# Reading a nanobody interface, edit by edit

The target is an HTH araC/xylS-type domain-containing protein from Pseudomonadota, possibly just one domain of it: MIRFINCFRRRADVSPEEFRRHWSDPQFAALVERIVKATGAKRSTRNLSLQLPDINERLMQERGQEEPFDAVLEYWWDNARDLMAALGSPEGEKLLAEMRRLQESFVDFPRSRAFFTEAN

The starting binder is a nanobody, numbered sequentially along its chain: QVQLVESGGGLAQAGGSLRLSCAASGRILSSTIFAWFRQPPGKEREFVAAGDFGAGSTYYADSVKGRFTISRDNAKNTVYLQMNSLKPEDTAVYYCAAIEFLPPDGGMFRTYWGQGTQVTVSS

Predicted structure:
């Protein structure tokens, strides 16, 4: 199982409530579903970070960690072969570019992270 | 900014062999993945093979595994598809692809395509 994990941090000019409104917008959810279909992803998950101010502060102080991410978006493929096939999807390429443009209004990309994982 | 030119297609007999070449030019990042896709008559384009040559990994569709081999000549920036034990169902237009991950203009990936080369396998 291969996952593409996107950890998002909200823009400084976007409140947590505004970020959550964007995250819950039907347009955003619909675009995710179109990406799943176009790339042959097995599934996707969208998770908001829990608002845990005291725990988060201790993690920052005790471990020297930065602020937690505001949300996580994942796409799943069964294996690397299926991921390679997804990268050959012109519709997938177009929709992922559209997703980037949609996210520009509420995501701070320099403070966000994206990476691939393999199931252990 | 990446140009791909396929060659080596043509007519083959069932059980025969062909070798496709894909000459790549332009600005090519070390993270670029090279792949072959094909479009059979009346069907959607499908994955054939891919190489992440930086990592030394190759991937194949089940229908071609054991018969086809993707390889790269780093000195010439040329990617090959060696097709052995050809079958009539291998008849398709074959496309070379270069997949640039995280292009500078902010997209997730960008795929550059060659023009395609016809492979026809007769029984």
């Amino acid at each position: 199982m291969i996952r593409f994990i996107n950890c998002f941090r909200r823009r400084a000019d976007v409140s947590p409530e505004e970020f959550r409104r964007h995250w819950s917008d039907p347009q955003f959810a619909a675009l995710v579903e179109r990406i799943v279909k176009a790339t042959g992803a097995k599934r996707s998950t969208r998770n908001l970070s829990l608002q845990l101010p005291d725990i988060n502060e201790r993690l920052m102080q005790e471990r020297g960690q930065e602020e937690p991410f505001d949300a996580v978006l994942e796409y799943w493929w069964d294996n690397a072969r299926d991921l390679m096939a997804a990268l050959g999807s012109p519709e997938g390429e177009k929709l992922l570019a559209e997703m980037r443009r949609l996210q520009e209004s509420f995501v701070d990309f320099p403070r966000s992270r994206a990476f691939f994982t393999e199931a252990n | 900014q990446v140009q791909l030119v396929e060659s080596g297609g043509g007519l083959a007999q069932a059980g025969g062999s062909l070798r496709l070449s894909c000459a790549a030019s332009g600005r090519i990042l070390s993270s670029t993945i090279f792949a072959w896709f094909r479009q059979p008559p009346g069907k959607e384009r499908e994955f054939v093979a891919a190489g992440d040559f930086g990592a030394g990994s190759t991937y194949y569709a089940d229908s071609v595994k054991g018969r086809f081999t993707i390889s790269r000549d780093n000195a010439k920036n040329t990617v090959y598809l060696q097709m052995n034990s050809l079958k009539p169902e291998d008849t398709a237009v074959y496309y070379c692809a270069a997949i640039e991950f995280l292009p500078p203009d902010g997209g997730m990936f960008r795929t550059y395509w060659g023009q395609g080369t016809q492979v026809t396998v007769s029984s």

The site is a mostly helical stretch of the target from Ala80 to Arg100, together with the strand residues Phe4, Trp77 and Phe116. The nanobody meets it with its framework and all three CDR loops. Every structure and outcome here is a prediction from a structural model, unverified by experiment.

## CDR3 and the target's helices

Is a variant with leucine 29 to aspartate, phenylalanine 101 to methionine and threonine 111 to asparagine expected to keep, gain or lose binding? Leu29 has no lasting contact with the target, Phe101 rests on the target's Phe116, and Thr111 hydrogen-bonds to its Leu87 backbone and Glu93.

It is likely to gain, and becomes the best design so far. Met101 touches the target's Leu87 as well as Phe116, Asn111 preserves the hydrogen bonds, and Asp29 makes no lasting contact either. Flexible methionine may fit this hydrophobic patch better, though the edits share the credit.

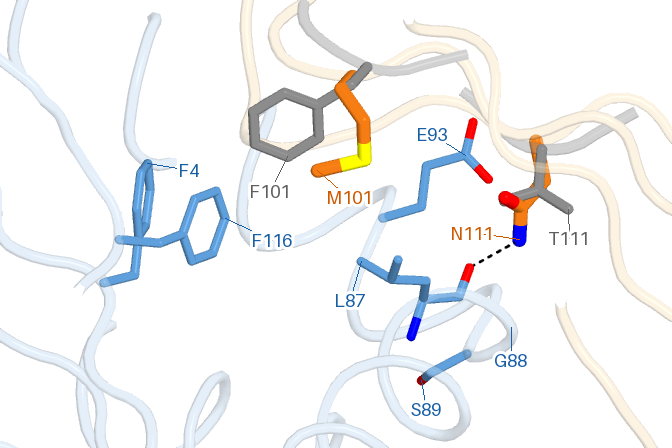
Threonine 111 to asparagine and phenylalanine 101 to methionine near the target's Leu87, Glu93 and Phe116, with old side chains gray, new ones orange and target residues blue. Throughout, dashed lines are the polar contacts of just the one model drawn; the text counts only contacts that most of the models share.

Do glycine 107 to tyrosine, phenylalanine 109 to tryptophan and asparagine 111 to aspartate together improve predicted affinity? Gly107 grazes the target's Leu96, Ala97 and Arg100, Phe109 lies against its Leu87, Glu93 and Leu96, and Asn111 makes the bonds just described.

No, they reduce it, and are dropped. Tyr107 meets the target's Ala97 and Arg100, and Trp109 trades Glu93 for Ala86. Asp111 loses the hydrogen bonds and puts a negative charge beside the target's Glu93, so repulsion is a plausible contributor.

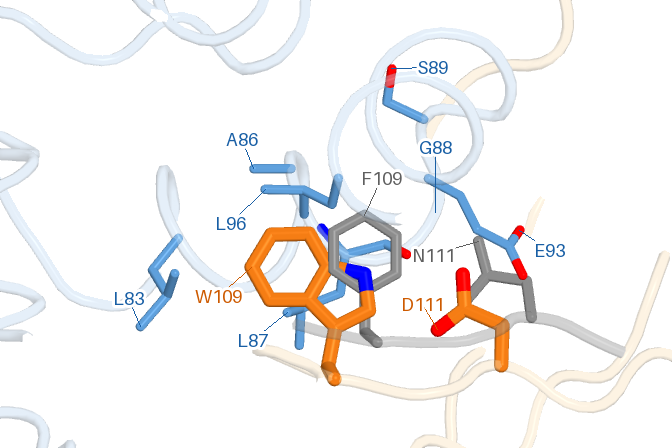
Phenylalanine 109 to tryptophan and asparagine 111 to aspartate near the target's Ala86, Leu87, Glu93 and Leu96.

Do phenylalanine 109 to tyrosine and asparagine 111 to threonine help or harm modelled binding? Both old residues contact the target's Leu87 and Glu93, and Phe109 also reaches Leu96.

They help, and both are carried forward. Tyr109 keeps the ring's contacts, adds the target's Gly92, and hydrogen-bonds to the backbone of Ala86, Ser89 and Glu93. The restored Thr111 bonds as asparagine did. Tyrosine's hydroxyl is an attractive explanation, since it adds polar bonding without sacrificing the ring, but this edit is not tested alone.

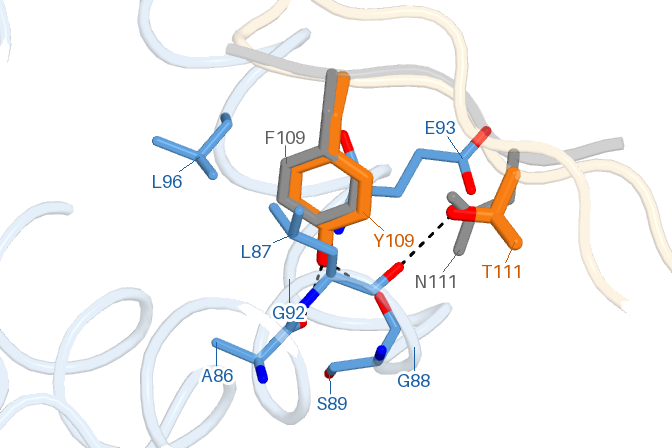
Phenylalanine 109 to tyrosine and asparagine 111 to threonine among the target's Ala86, Leu87, Ser89, Gly92 and Glu93.

## Around the target's Met84 and Leu87

Do alanine 50 to proline and isoleucine 99 to valine reduce predicted affinity? Ala50 sits against the target's Met84, and Ile99 against its Leu87.

Yes, sharply, so neither stays. Val99 still reaches the target's Leu87, but the binder's Pro50 and Tyr59 are both out of steady contact with Met84, which its Phe53 now touches. Proline may distort the start of CDR2, and the shorter valine may fit less snugly.

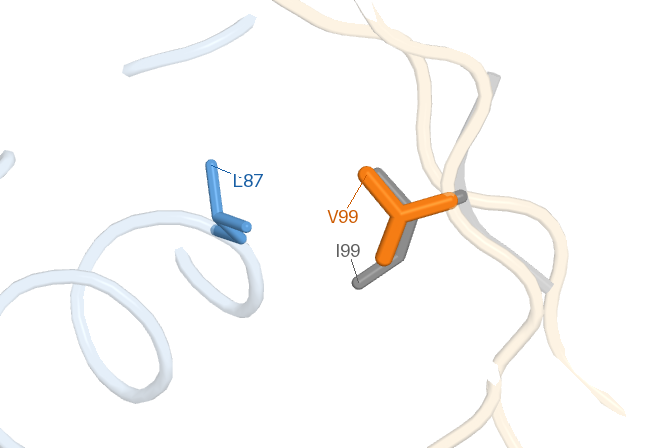
Isoleucine 99 to valine beside the target's Leu87.

## CDR3 between the helices and the strands

Suppose glycine 107 to valine, methionine 108 to glutamine and threonine 111 to isoleucine were present: would the model show a poorer binder? Gly107 skims the target's helix, Met108 nestles among its Phe4, Trp77, Leu96 and Phe116, and Thr111 bonds to its Leu87 and Glu93.

Yes, a much poorer one, and it is set aside. The binder shifts position. Val107 touches the target's Arg100, Gln108 retains only Phe4, and Ile111 loses the hydrogen bonds, while the binder's Tyr109 lets go of Ala86, Ser89 and Gly92. A polar group in a greasy pocket and the missing threonine hydroxyl could both be costly.

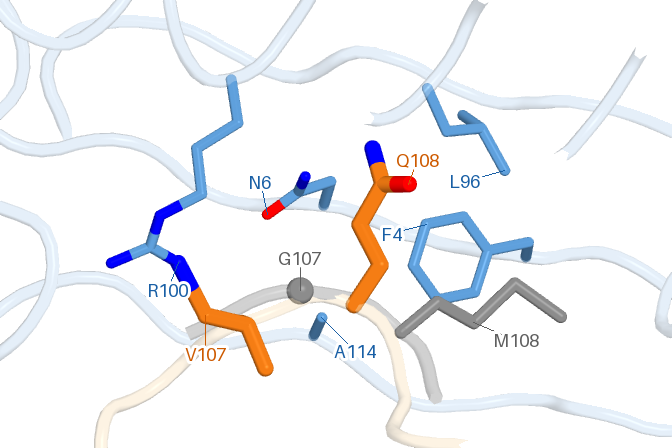
Methionine 108 to glutamine and glycine 107 to valine near the target's Phe4, Leu96 and Arg100, with the old binder laid onto the new pose.

Should we expect leucine 102 to phenylalanine to keep, gain or lose binding? Leu102 leans on the target's Phe4.

It is likely to gain, making this the best design so far. Phe102 spans the target's Phe4 and Phe116, while the binder's Met101 gives up Phe116. This edit stands alone, so the credit is its own, probably because a broad ring covers the aromatic patch better than leucine.

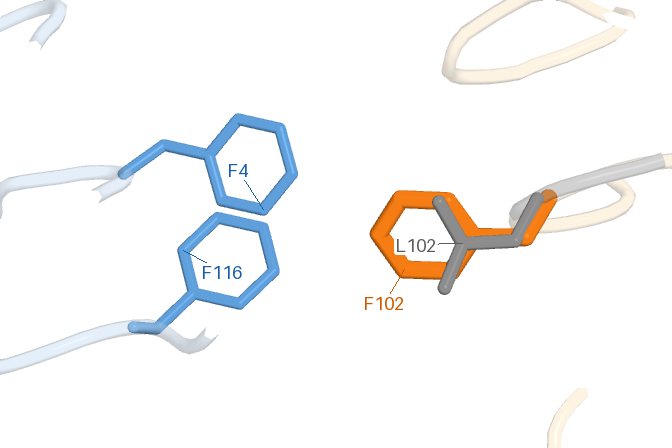
Leucine 102 to phenylalanine beside the target's Phe4 and Phe116.

Is glycine 107 to lysine predicted to be a gain-of-affinity edit? The glycine only brushes the target's Leu96, Ala97 and Arg100.

No, predicted affinity falls steeply, and glycine stays. Lys107 meets the target's Ala97, but the binder's Met108, Tyr109 and Arg110 lose touch with Phe116, Gly92 and Glu93, respectively. The loop may need glycine's small size or backbone freedom to seat its neighbours.

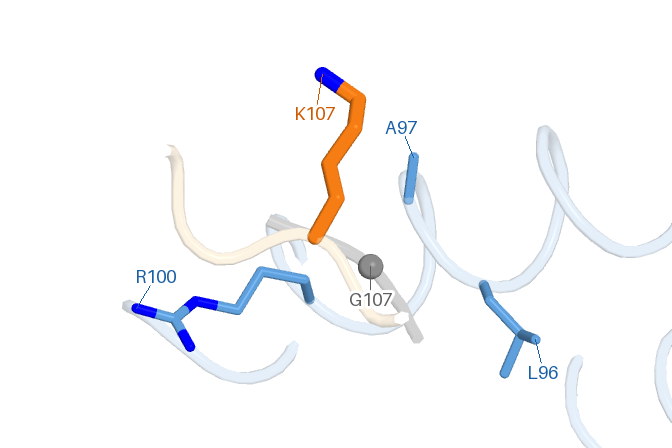
Glycine 107 to lysine near the target's Leu96, Ala97 and Arg100.

## Along the target's Ala80 to Arg100

Does isoleucine 99 to leucine help or harm modelled binding? Ile99 rests against the target's Leu87.

It harms it greatly, and is discarded. Leu99 still touches the target's Leu87, while the binder's Tyr109 loses Gly92 and its Gly106 gains a backbone bond to Arg100. These small changes hardly explain so large a drop. Isoleucine's exact shape may help position CDR3.

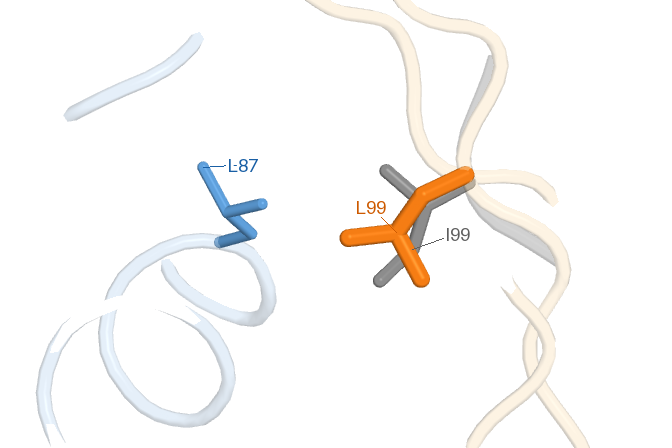
Isoleucine 99 to leucine beside the target's Leu87.

Do isoleucine 33 to leucine and tyrosine 109 to arginine lower predicted affinity? Ile33 touches the target's Met84, and Tyr109 combines backbone hydrogen bonds with ring contacts from Leu87 to Leu96.

Yes, drastically, and neither is kept. The model cannot place this variant reliably, so there are no new contacts to read. Swapping a well-enclosed ring for a flexible, charged chain is one possible cause.

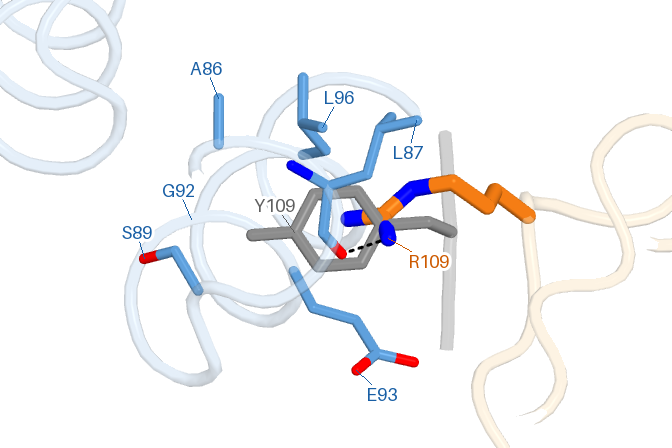
Tyrosine 109 to arginine with the target's Ala86, Leu87, Ser89, Gly92, Glu93 and Leu96.

With glycine 106 to tryptophan and tyrosine 109 to arginine, would the predicted binding be poorer? Gly106 just reaches the target's Arg100, and Tyr109 lies between its Leu87 and Leu96.

Yes, far poorer, and the best design so far stands. Again the binder's position is uncertain. Arg109 is common to this variant and the previous one, which makes it a suspect, but bulky Trp106 could also upset the loop.

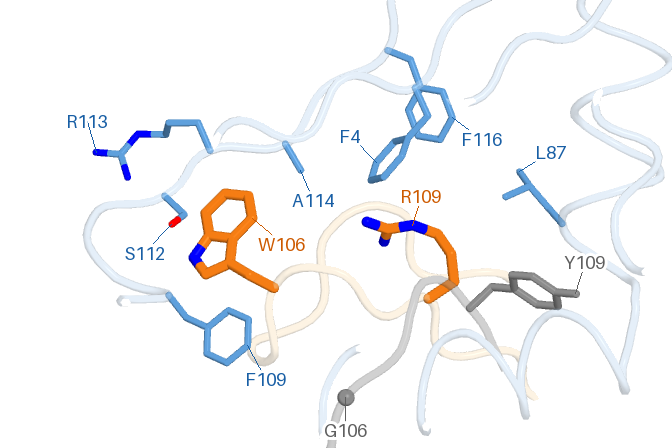
Tyrosine 109 to arginine and glycine 106 to tryptophan with the target's Phe4, Leu87 and Phe116.

Is glycine 107 to methionine expected to keep, gain or lose binding? Gly107 lightly touches the target's Leu96, Ala97 and Arg100.

It is likely to lose, though less than with lysine, and is dropped. Met107 reaches the target's Ala97, while the binder's Tyr109 and Arg110 again part from Gly92 and Glu93. Methionine is neutral, so charge cannot be the whole story. Every replacement tried here fits the idea that the loop prefers no side chain.

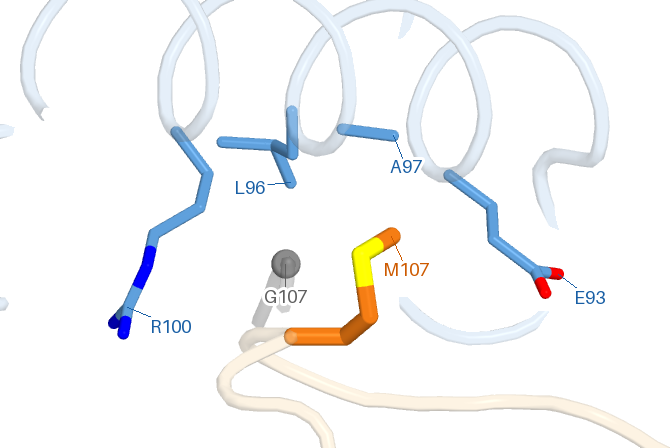
Glycine 107 to methionine near the target's Glu93, Leu96, Ala97 and Arg100.

## The Met84 patch and the Glu93 edge

Do isoleucine 33 to glycine, tyrosine 59 to glutamine and isoleucine 99 to arginine raise predicted affinity? Ile33 contacts the target's Met84, Tyr59 covers its Ala80, Arg81 and Met84, and Ile99 meets its Leu87.

No, they lower it greatly, and are left behind. No dependable complex emerges. Each edit removes nonpolar surface facing a largely hydrophobic patch, which probably matters, though their effects cannot be separated.

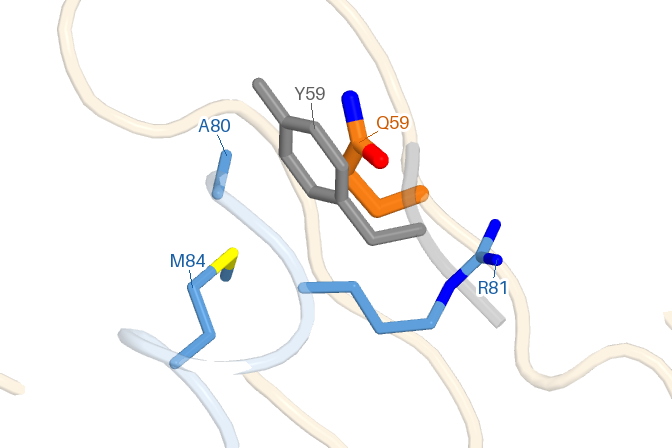
Tyrosine 59 to glutamine with the target's Ala80, Arg81 and Met84.

Would tyrosine 109 to glutamine and arginine 110 to leucine help or harm binding in the model? Tyr109 bonds to the target's backbone and lies against Leu87 and Leu96, while Arg110 rests along its Glu93.

They harm it badly, leaving the binder's placement unresolved, and neither stays. Glutamine can hydrogen-bond but lacks the ring, and leucine removes a positive charge beside the target's glutamate. Either change could be responsible.

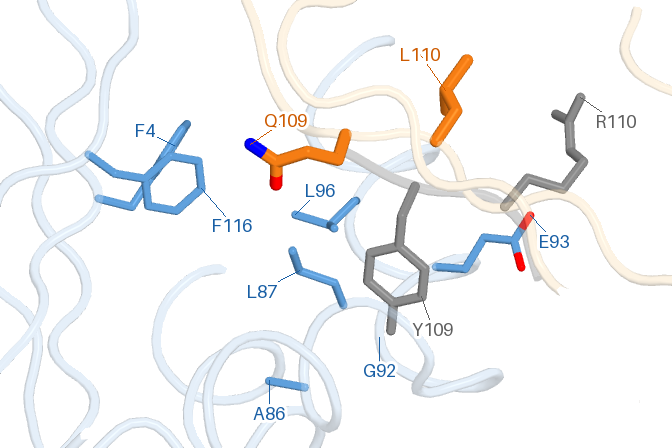
Tyrosine 109 to glutamine and arginine 110 to leucine with the target's Ala86, Leu87, Glu93 and Leu96.

Do isoleucine 33 to glutamate and threonine 111 to leucine reduce expected affinity? Ile33 sits on the target's Met84, and Thr111 hydrogen-bonds to its Leu87 and Glu93.

Yes, by a wide margin, so both are dropped. With no trustworthy structure, chemistry is the only guide. Glutamate would bring charge to a nonpolar contact, and leucine's side chain cannot hydrogen-bond.

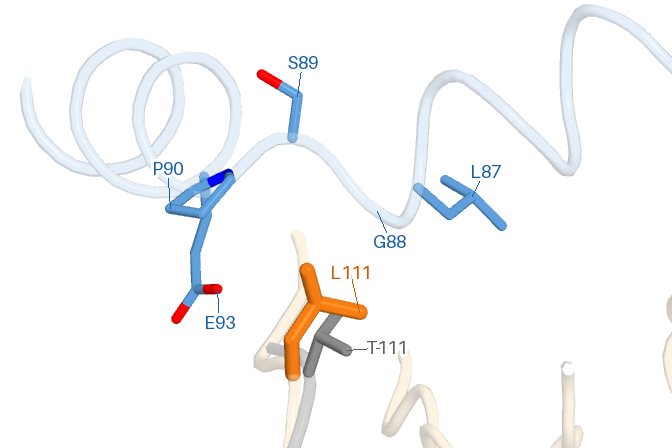
Threonine 111 to leucine near the target's Leu87, Gly88 and Glu93, with the variant laid onto the earlier design's pose.

Suppose we had tyrosine 59 to threonine, isoleucine 99 to proline and arginine 110 to glutamate: would the modelled binder be poorer? Tyr59 spans the target's Ala80, Arg81 and Met84, Ile99 touches its Leu87, and Arg110 its Glu93.

Yes, much poorer, with no settled position, and it is not carried forward. Threonine has less reach than tyrosine, proline could bend the base of CDR3, and Glu110 might repel the target's Glu93.

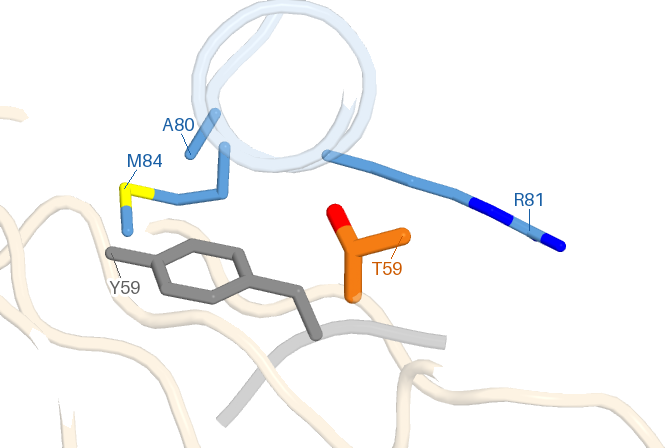
Tyrosine 59 to threonine with the target's Ala80, Arg81 and Met84.

Are isoleucine 33 to leucine, alanine 50 to phenylalanine and tyrosine 109 to isoleucine expected to keep, gain or lose binding? Ile33 and Ala50 both touch the target's Met84, and Tyr109 sits among its Ala86, Leu87, Gly92 and Leu96.

They are likely to lose a great deal, and none is kept. The model finds no convincing arrangement, although all the new residues are hydrophobic. Phe50 may crowd the target's Met84, and Ile109 offers neither a ring nor a hydroxyl.

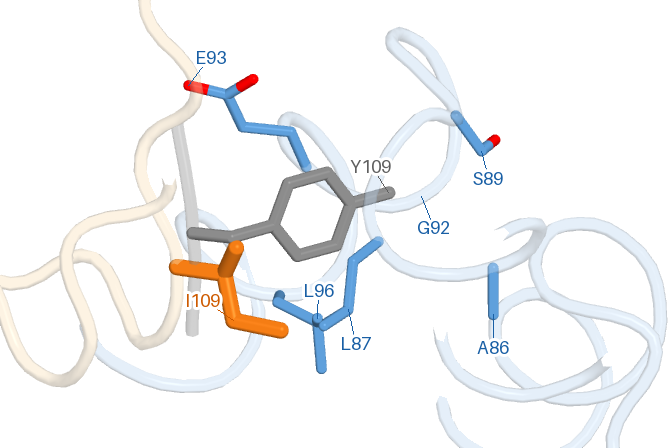
Tyrosine 109 to isoleucine with the target's Ala86, Leu87, Ser89, Gly92, Glu93 and Leu96.

## The whole interface

The best design overall carries leucine 29 to aspartate, phenylalanine 101 to methionine, leucine 102 to phenylalanine and phenylalanine 109 to tyrosine. Its interface is modelled with confidence, and it is predicted to bind far better than the start.

Its sequence is: QVQLVESGGGLAQAGGSLRLSCAASGRIDSSTIFAWFRQPPGKEREFVAAGDFGAGSTYYADSVKGRFTISRDNAKNTVYLQMNSLKPEDTAVYYCAAIEMFPPDGGMYRTYWGQGTQVTVSS

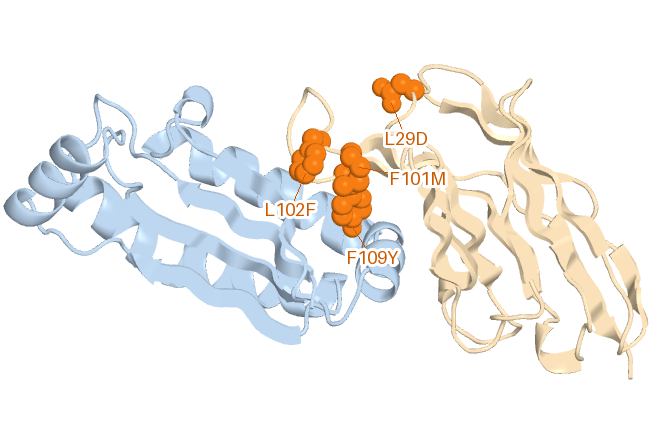
The final complex, with the target pale blue, the binder pale orange and side chains that differ from the start shown as orange spheres.

The predictions favor closely fitted hydrophobic cover. The binder's Ile33, Phe47, Ala50 and Tyr59 surround the target's Met84, Ile99 and Met101 meet its Leu87, and Phe37 and Trp113 lie against its Gly88. For the target's Phe4 and Phe116, they favor an aromatic ring at binder position 102 and a flexible, nonpolar methionine at 108.

Around the target's Leu87 and Glu93, they favor tyrosine at binder position 109, a small neutral hydrogen-bonder such as threonine or asparagine at 111, and arginine at 110.

The clearest things to avoid are a side chain at binder position 107 and even the modest swap to leucine at 99. Evidence from combined edits also argues against negative charge near the target's Glu93, polar residues on its hydrophobic patches, proline or bulk at binder position 50, and removing the ring at 109.